# Nanobody substitutions at a helical surface of an Hpt domain

The binder covers a mostly helical surface on its target, an Hpt domain-containing protein from Eubacteriales. This surface mixes aromatic and aliphatic side chains with charged and polar ones.

Target sequence: MTLRECYETVGGSYDRVVERLGSAALVDKYIRRVPGDRSYQMLLDAMAAHREEEAFRAAHTLKGFCLTLGLDDLASSAGELTEALRHGRTPEADGLLRKVTADYERTVRAIAQLPARKESAGHI

Starting nanobody sequence: QVQLVESGGGLVQVGGSLRLSCVVSGSIFDTSIVGWYRQAPGKRREMVADIDLYGETDYAGSVKGRFTISRDNAKKTSYLQMNNVKPEDTGVYYCRLVSERKYWGQGTQVTVSS

Predicted starting complex, target first:
Amino acid sequence: MTLRECYETVGGSYDRVVERLGSAALVDKYIRRVPGDRSYQMLLDAMAAHREEEAFRAAHTLKGFCLTLGLDDLASSAGELTEALRHGRTPEADGLLRKVTADYERTVRAIAQLPARKESAGHI
Amino acid sequence: QVQLVESGGGLVQVGGSLRLSCVVSGSIFDTSIVGWYRQAPGKRREMVADIDLYGETDYAGSVKGRFTISRDNAKKTSYLQMNNVKPEDTGVYYCRLVSERKYWGQGTQVTVSS
């Protein structure tokens, strides 16, 4: 799986994110850090513990992180959940969390299929 | 709306120090890459320093060892500490934020005098 194909899987625009971040090498650097980001796990833990303000902050951070990296499907679902948590947990929040989980798992799975990181700094 | 406001510019003597600040409206700051750029008269805008989502920094060779970029997410603020300034550091300094798009501040003038 190429970096471009990965972005197709996550509903993002590879070309826009390369232009925005400055190079394909920078996009590659940042996208591989996504599975190690703690926002998703913090969201899950806060939701399970009914810590509503904490869940809101985690969803909001996840959304912002995804917007910066061009992970647009997950940015959209995290954004919907953020709004469902903004002023307290709404009845819709559990369904929206399942959507976030599906988008997150698809995103991490696509990233896991990228070839091993390039060892030399190169441009295409 | 995202607004970036630079401050702390002014006149500084060669070898002196100055700290620039960039205050960003809203939480978009926390998940953005922050950069400082500068433009001298008659030259194109050039990168000075970046600090990424993970706190990792990068510097232009001309400022490495003299300038330090930092960020404080609680204050939605980035700092550029400029030490041992040189005449070639004179220019307008711009804060840049990268999120779903690029955002720029209005700039703050730094003038290094001998």
């Amino acid at each position: 799986m190429t970096l471009r194909e990965c972005y197709e899987t996550v509903g993002g625009s590879y070309d826009r994110v390369v232009e925005r971040l400055g190079s394909a090498a920078l996009v590659d650097k940042y996208i591989r850090r996504v599975p190690g980001d703690r926002s998703y796990q913090m969201l899950l833990d806060a939701m399970a513990a009914h810590r509503e303000e904490e869940a809101f902050r985690a969803a909001h951070t996840l959304k912002g992180f995804c917007l910066t990296l061009g992970l647009d499907d997950l940015a959209s679902s995290a954004g919907e959940l953020t709004e469902a948590l903004r002023h307290g947990r709404t009845p819709e929040a559990d369904g929206l969390l399942r959507k976030v989980t599906a988008d997150y798992e698809r995103t991490v799975r696509a990233i896991a299929q990228l070839p091993a990181r390039k060892e030399s700094a190169g441009h295409i | 709306q995202v607004q970036l406001v630079e401050s702390g510019g002014g006149l500084v003597q060669v070898g002196g120090s100055l700290r620039l600040s960039c205050v960003v409206s809203g939480s978009i700051f926390d998940t953005s890459i922050v950069g400082w750029y500068r433009q001298a008269p008659g030259k194109r805008r050039e990168m000075v320093a970046d600090i990424d989502l993970y706190g990792e920094t990068d510097y232009a060779g001309s400022v490495k060892g003299r300038f330090t970029i930092s960020r404080d997410n609680a204050k939605k603020t980035s700092y550029l500490q400029m030490n041992n300034v040189k005449p070639e550091d004179t220019g307008v300094y711009y804060c840049r934020l990268v999120s779903e798009r690029k955002y720029w501040g209005q700039g703050t003038q730094v003038t290094v005098s001998s």

All structures and binding effects described here come from computation, not experiment. Residues are numbered sequentially along each chain, without an antibody numbering scheme, and CDR1, CDR2 and CDR3 are the nanobody's binding loops. Each mutant is built on and compared with the current lead, initially the starting nanobody.

## CDR3 at target Arg20 and CDR2 at target Phe65

V98N+K102S replaces two CDR3 residues that both rest against target Arg20. In this binder, the pair is predicted to reduce binding. Binder Asn98 hydrogen-bonds to the Arg20 backbone, while Ser102 makes no lasting contact. The new bond may not repay the lost packing around the arginine.

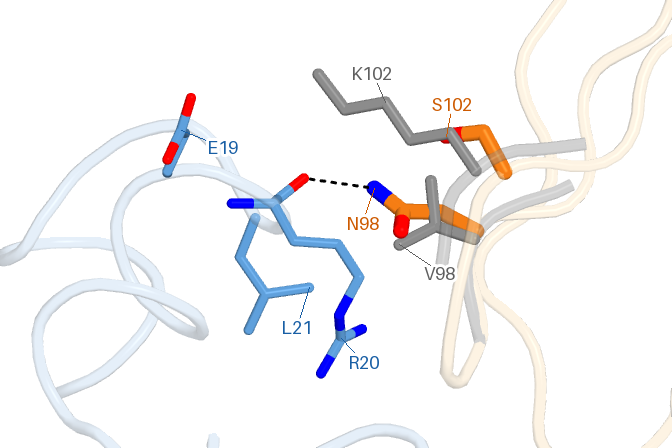
V98N+K102S is shown near target Glu19, Arg20 and Leu21, with old side chains in gray, new ones in orange and target residues in blue. Here and below, any dashes link polar atoms that lie close in one sampled model; some don't hold up in repeat predictions, and the text doesn't count them.

Y54L+K102N changes binder Tyr54, which lies against target Arg33 and Phe65, and binder Lys102, beside target Arg20. The predicted effect on binding is unfavorable. Leu54 touches target Asp37 instead, and Asn102 bonds to the Arg20 backbone. Leucine offers a carboxylate no polar partner, which may contribute to the decline.

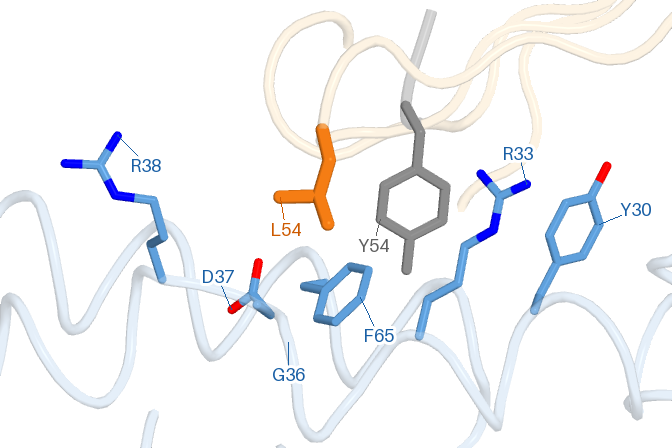
Y54L is shown with target Arg33, Asp37 and Phe65.

L53W+V98N enlarges binder Leu53, which contacts target Phe65, and again replaces the valine at target Arg20. Following these substitutions, the nanobody is expected to bind about as strongly as before, so neither is kept. Trp53 spreads over target Phe65, Thr68 and Leu69, and Asn98 bonds to the Arg20 backbone and reaches target Leu21. Binder Tyr54 trades Phe65 for a hydrogen bond to target Asp37, so gains and losses may cancel.

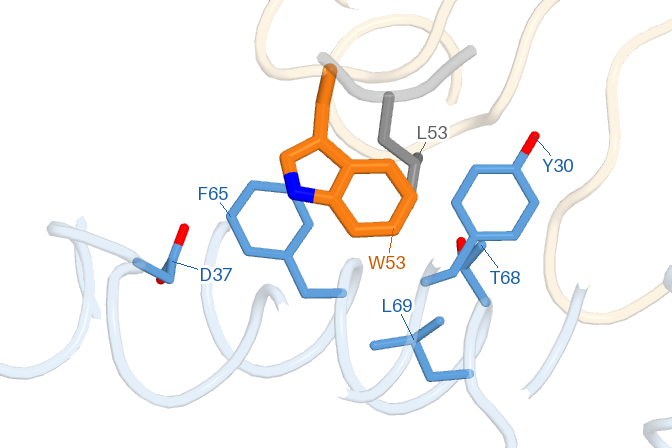
L53W is shown with target Phe65, Thr68 and Leu69.

S99A+R101P alters binder Ser99, whose backbone hydrogen-bonds to target Arg20, and binder Arg101, which only grazes it. The model indicates severely impaired binding. The mutant cannot be placed reliably on the target. Proline restricts the backbone and could distort CDR3, although its effect is not separated from that of the alanine.

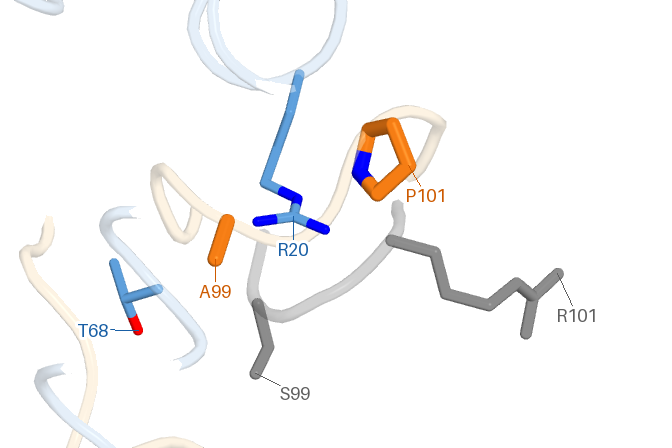
S99A+R101P is shown with target Arg20 and Thr68.

## The loops around target Tyr30, Arg33 and Asp37

S32D+Y54N replaces binder Ser32, in marginal contact with target Thr68, and the tyrosine on target Arg33 and Phe65. Against the current lead, predicted binding is equivalent, and the mutant is set aside. The nanobody shifts, with Asn54 hydrogen-bonding to target Asp37 and the backbone of target Arg38. Binder Asp50 engages target Lys29 and Tyr30, but losses that include the salt bridge from binder Glu56 to Arg33 appear to offset this.

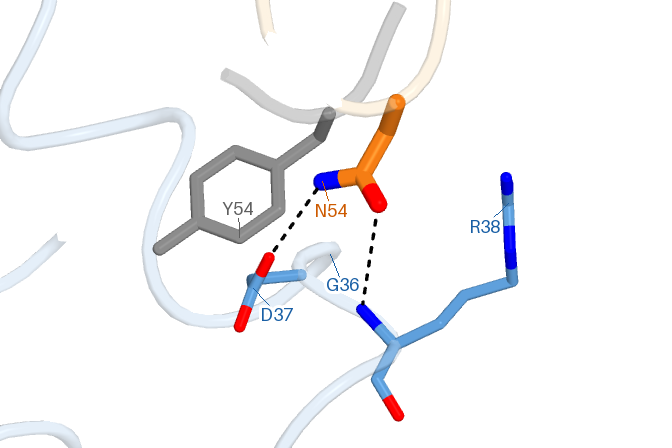
Y54N is shown with target Gly36, Asp37 and Arg38, the old binder laid onto the new pose.

E56W+V98Q+K102Y removes the binder glutamate that pairs with target Lys29 and Arg33, along with two side chains touching target Arg20. In this binder, the combination is predicted to reduce binding sharply. No dependable bound arrangement emerges. Lost charge pairing and added bulk are both plausible causes.

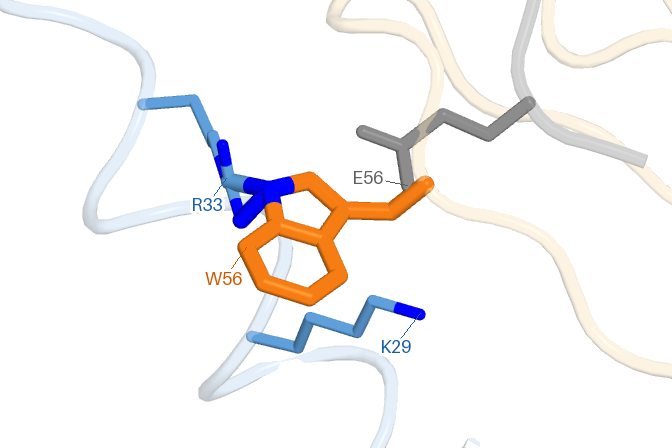
E56W is shown with target Lys29 and Arg33.

Y54W+S99D+E100L exchanges the tyrosine on target Arg33 and Phe65 and two CDR3 residues whose backbones bond to target Arg20. The computed effect on binding is unfavorable. In a shifted pose, binder Trp54 keeps the tyrosine's partners and adds target Val34 and Asp37. However, both backbone bonds disappear: binder Asp99 merely rests against target Arg20 and Thr68, and binder Leu100 has no stable partner. Together with lost CDR1 packing, this may outweigh the larger ring's contacts.

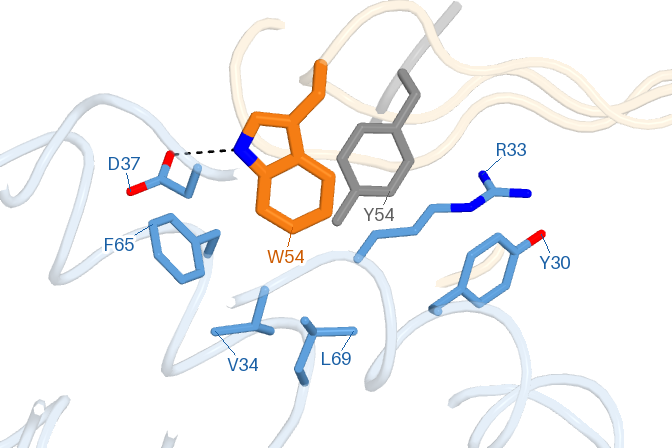
Y54W is shown with target Arg33, Val34, Asp37 and Phe65.

I33V+Y54N+S99T changes binder Ile33 on target Tyr30, binder Tyr54 on target Arg33 and Phe65, and binder Ser99 at target Arg20. Following these substitutions, the nanobody is expected to bind much more weakly. Its placement is too uncertain to assign contacts. Asn54 is tolerated alongside S32D, so suspicion falls on the other two changes, conservative as they look, or on the combination.

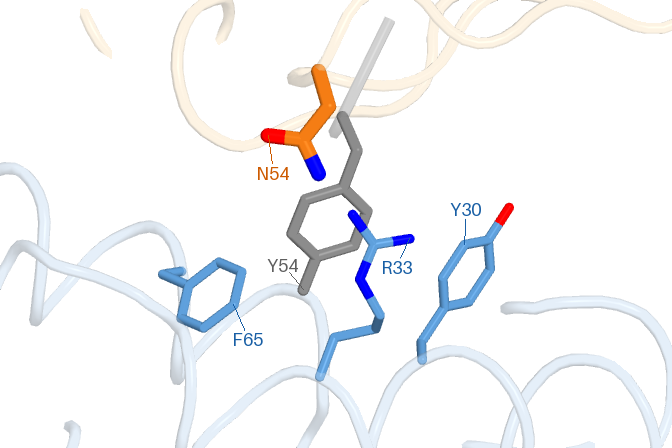
Y54N is shown with target Tyr30, Arg33 and Phe65, the mutant laid onto the earlier design's pose.

I33P+D52E replaces two binder residues that lean on target Tyr30. Modelling points to greatly impaired binding, with no trustworthy pose. Proline may disturb the CDR1 backbone, and the longer glutamate may fit poorly beside the ring.

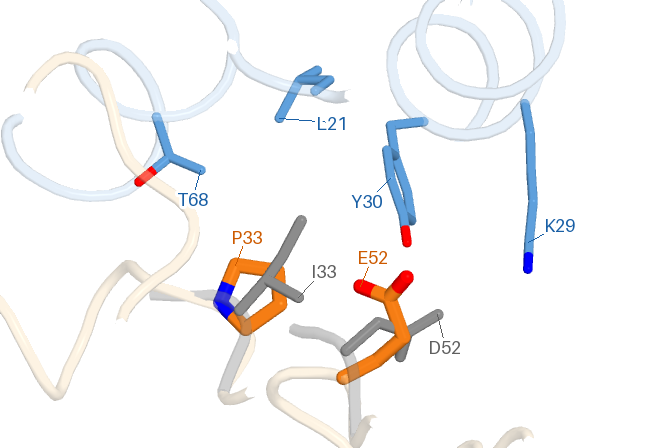
I33P+D52E is shown with target Lys29, Tyr30 and Thr68, the mutant laid onto the earlier design's pose.

L53W+Y54R changes neighboring binder residues that both touch target Phe65, the tyrosine also meeting target Arg33. Relative to the current lead, predicted binding is better, and both substitutions are carried forward. Trp53 covers target Phe65 and Leu69 and hydrogen-bonds to target Asp37, which Arg54 also contacts. Binder Asp50 gains a salt bridge to target Lys29 and a hydrogen bond to target Tyr30. The indole seems suited to a hydrophobic patch with an acidic edge, although its neutral result with V98N suggests that the accompanying change matters.

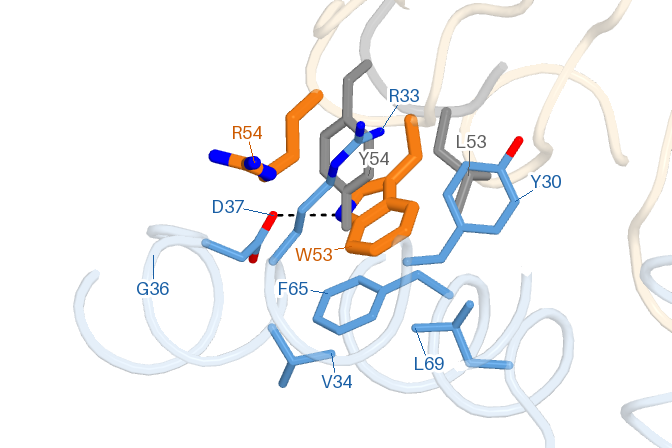
L53W+Y54R is shown with target Arg33, Asp37, Phe65 and Leu69.

## CDR1 and CDR2 across the charged and aromatic patches

W53F+E56I replaces the tryptophan spanning target Asp37, Phe65 and Leu69 and the glutamate paired with target Arg33. In this binder, the change is predicted to reduce binding. Binder Phe53 retains only Phe65, and binder Ile56 touches Arg33 without a salt bridge. Phenylalanine is smaller than tryptophan and has no ring hydrogen-bond donor, which may explain part of the loss.

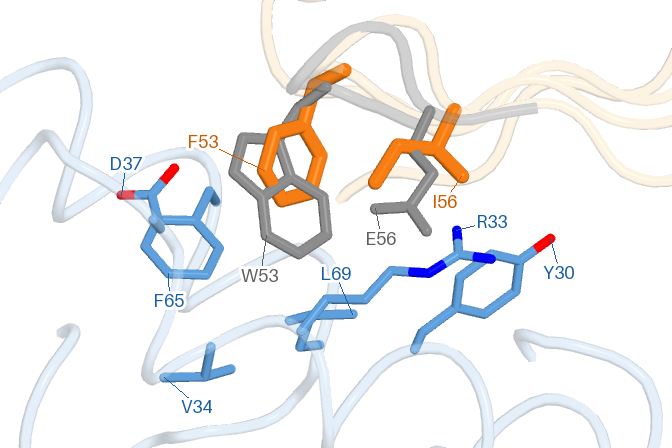
W53F+E56I is shown with target Arg33, Asp37, Phe65 and Leu69.

D58K+R96G reverses the charge of binder Asp58, which pairs with target Lys29 and Arg33, and removes the binder arginine bonded to the backbone of target Leu21. The predicted effect on binding is strongly unfavorable. Lys58 only brushes target Leu26, Gly96 holds no contact, and binder Asp50 loses its bonds to target Lys29 and Tyr30. Repulsion from the basic patch is a likely factor, though the glycine could also loosen CDR3.

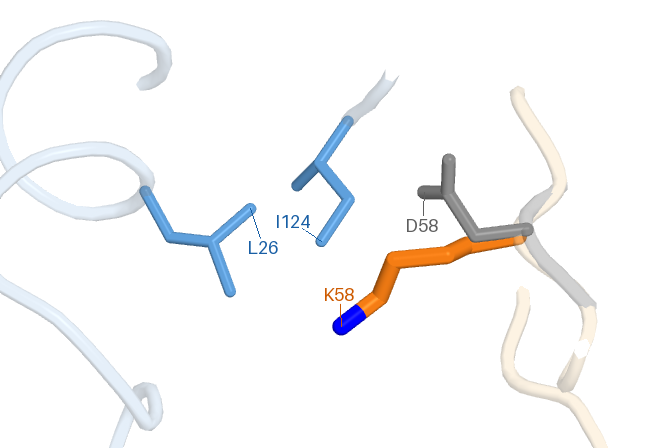
D58K is shown with target Leu26 and Ile124, the old binder laid onto the new pose.

S32L+I33N alters binder Ser32, at the fringe of target Thr68, and binder Ile33, now seated against target Tyr30 and Thr68. Following this pair, the nanobody is expected to bind far more weakly. No reliable complex is obtained. Valine, proline and asparagine at position 33 all accompany large losses, suggesting a close fit for isoleucine, although none is tested alone.

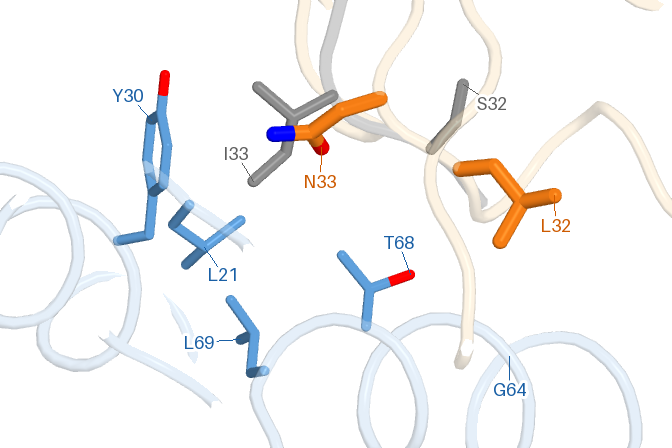
S32L+I33N is shown with target Leu21, Tyr30 and Thr68.

R54N+E56I replaces the binder arginine beside target Asp37 and the glutamate salt-bridged to target Arg33. The model indicates improved binding, and this mutant becomes the current lead. Asn54 hydrogen-bonds to Asp37 and Ile56 lies along Arg33, while binder Asp52 loses its packing on target Tyr30 and Arg33. The Glu56 salt bridge thus seems dispensable, perhaps because binder Asp58 also serves the basic patch. Since E56I also occurs in W53F+E56I, the phenylalanine becomes the likelier cause of that earlier decline.

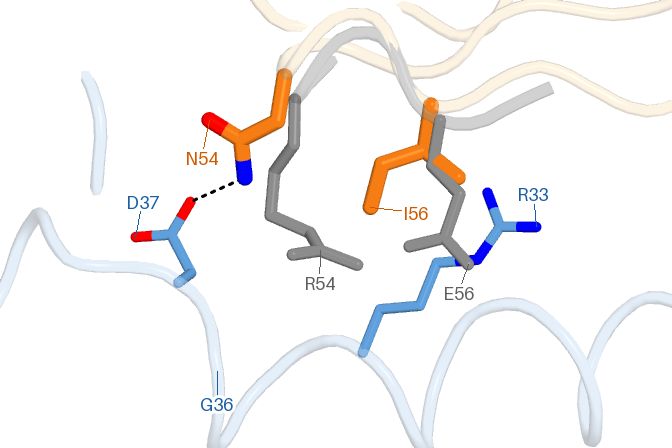
R54N+E56I is shown with target Arg33, Gly36 and Asp37.

T31H+W53Y changes binder Thr31, nestled against target Thr61, Gly64 and Phe65, and the tryptophan at target Asp37, Phe65 and Leu69. Compared with the current lead, predicted binding is far worse. Binder His31 keeps a backbone bond to target Thr68 but exchanges Phe65 for target His60, while binder Tyr53 touches only Phe65. The parallel with phenylalanine suggests that a single ring cannot span this site, and histidine may add a penalty of its own.

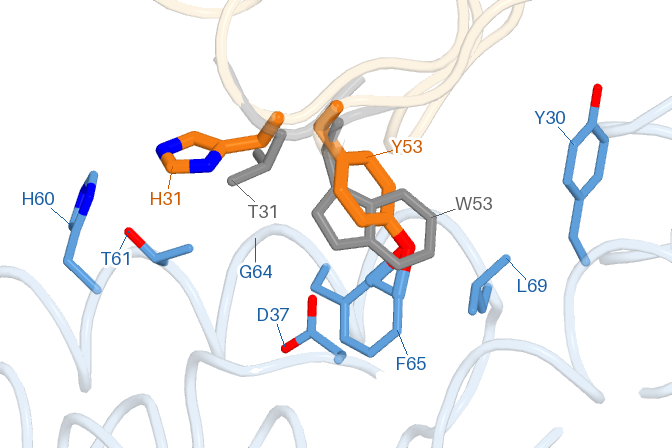
T31H+W53Y is shown with target Asp37, His60, Thr61, Gly64 and Phe65.

## Binder position 54 and the CDR3 edge

N54R+V98N+R101G replaces the asparagine bonded to target Asp37, the valine on target Arg20 and Leu21, and an arginine that scarcely reaches Arg20. In this binder, the combination is predicted to boost binding, and all three substitutions are kept. Binder Arg54 bonds to the backbone of target Arg33 and lies against target Gly36 and Asp37. Binder Asn98 touches Leu21, and Gly101 stays peripheral. Binder Met47 gains contact with target Leu26, and binder Asp52 and Trp53 with Arg33, although CDR3 gives up hydrogen bonds. A closer CDR2 fit may be responsible, but no single substitution can be credited.

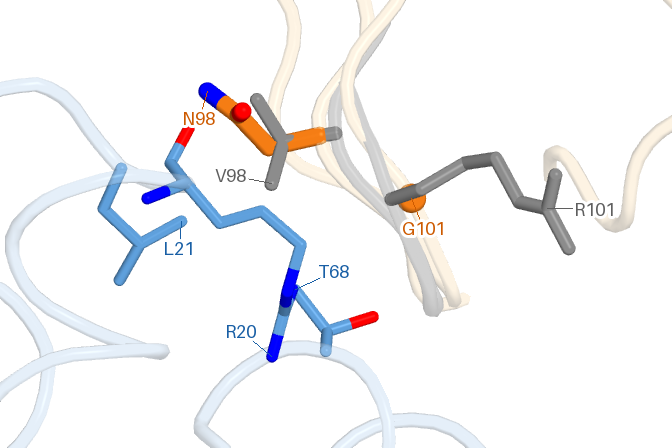
V98N+R101G is shown with target Arg20, Leu21 and Thr68.

R54D+N98V changes the arginine at target Arg33, Gly36 and Asp37 and the asparagine on target Leu21. The computed effect on binding is strongly unfavorable. Binder Asp54 sits near the like charge of Asp37, and binder Trp53 loses contact with target Arg33 and Val34. Binder Val98 still touches Leu21 and the CDR3 hydrogen bonds return, so repulsion at position 54 is the more plausible cause.

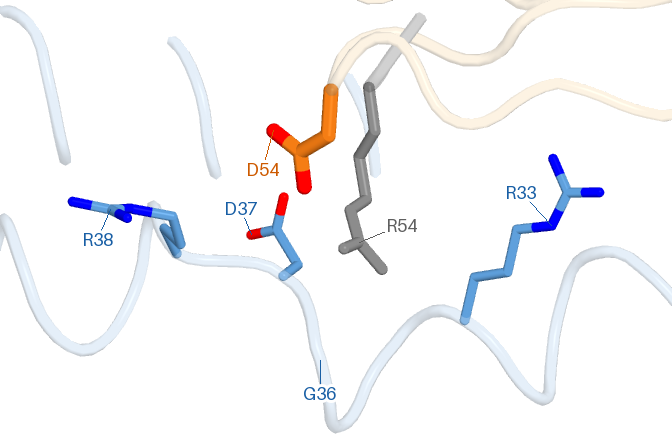
R54D is shown with target Arg33, Gly36, Asp37 and Arg38.

## What the target surface favors

The best design overall carries L53W+Y54R+E56I+V98N+R101G. It is predicted to bind far better than the starting nanobody, and its interface is modelled with confidence.

Final sequence: QVQLVESGGGLVQVGGSLRLSCVVSGSIFDTSIVGWYRQAPGKRREMVADIDWRGITDYAGSVKGRFTISRDNAKKTSYLQMNNVKPEDTGVYYCRLNSEGKYWGQGTQVTVSS

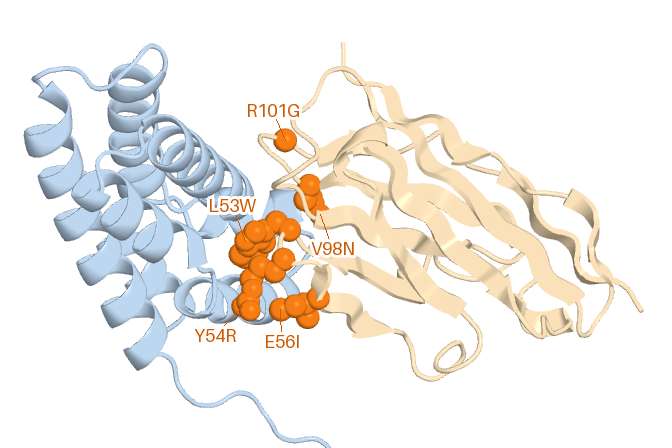
The whole final complex is shown with the target in pale blue, the binder in pale orange and side chains that differ from the start as orange spheres.

The predictions favor an interface centered on CDR2, though each preference is inferred from combined substitutions. Binder position 53 does best with tryptophan, which covers target Arg33, Val34, Phe65 and Leu69 while hydrogen-bonding to target Asp37. Position 54 suits a hydrogen-bond donor, arginine or asparagine, beside that aspartate. Binder Asp50, Asp52 and Asp58 supply negative charge for target Lys29 and Arg33, and position 56 can then be hydrophobic.

On either side, the predictions favor retaining the compact binder Thr31 against the target helix at Gly64, and binder Ile33 against target Tyr30 and Thr68. They also favor a CDR3 that stays against target Arg20 and Leu21, with the backbone bond from binder Ser99 intact. They argue against an acid at binder position 54, a positive charge at 58, smaller rings at 53, and replacement of Ile33 or Ser99.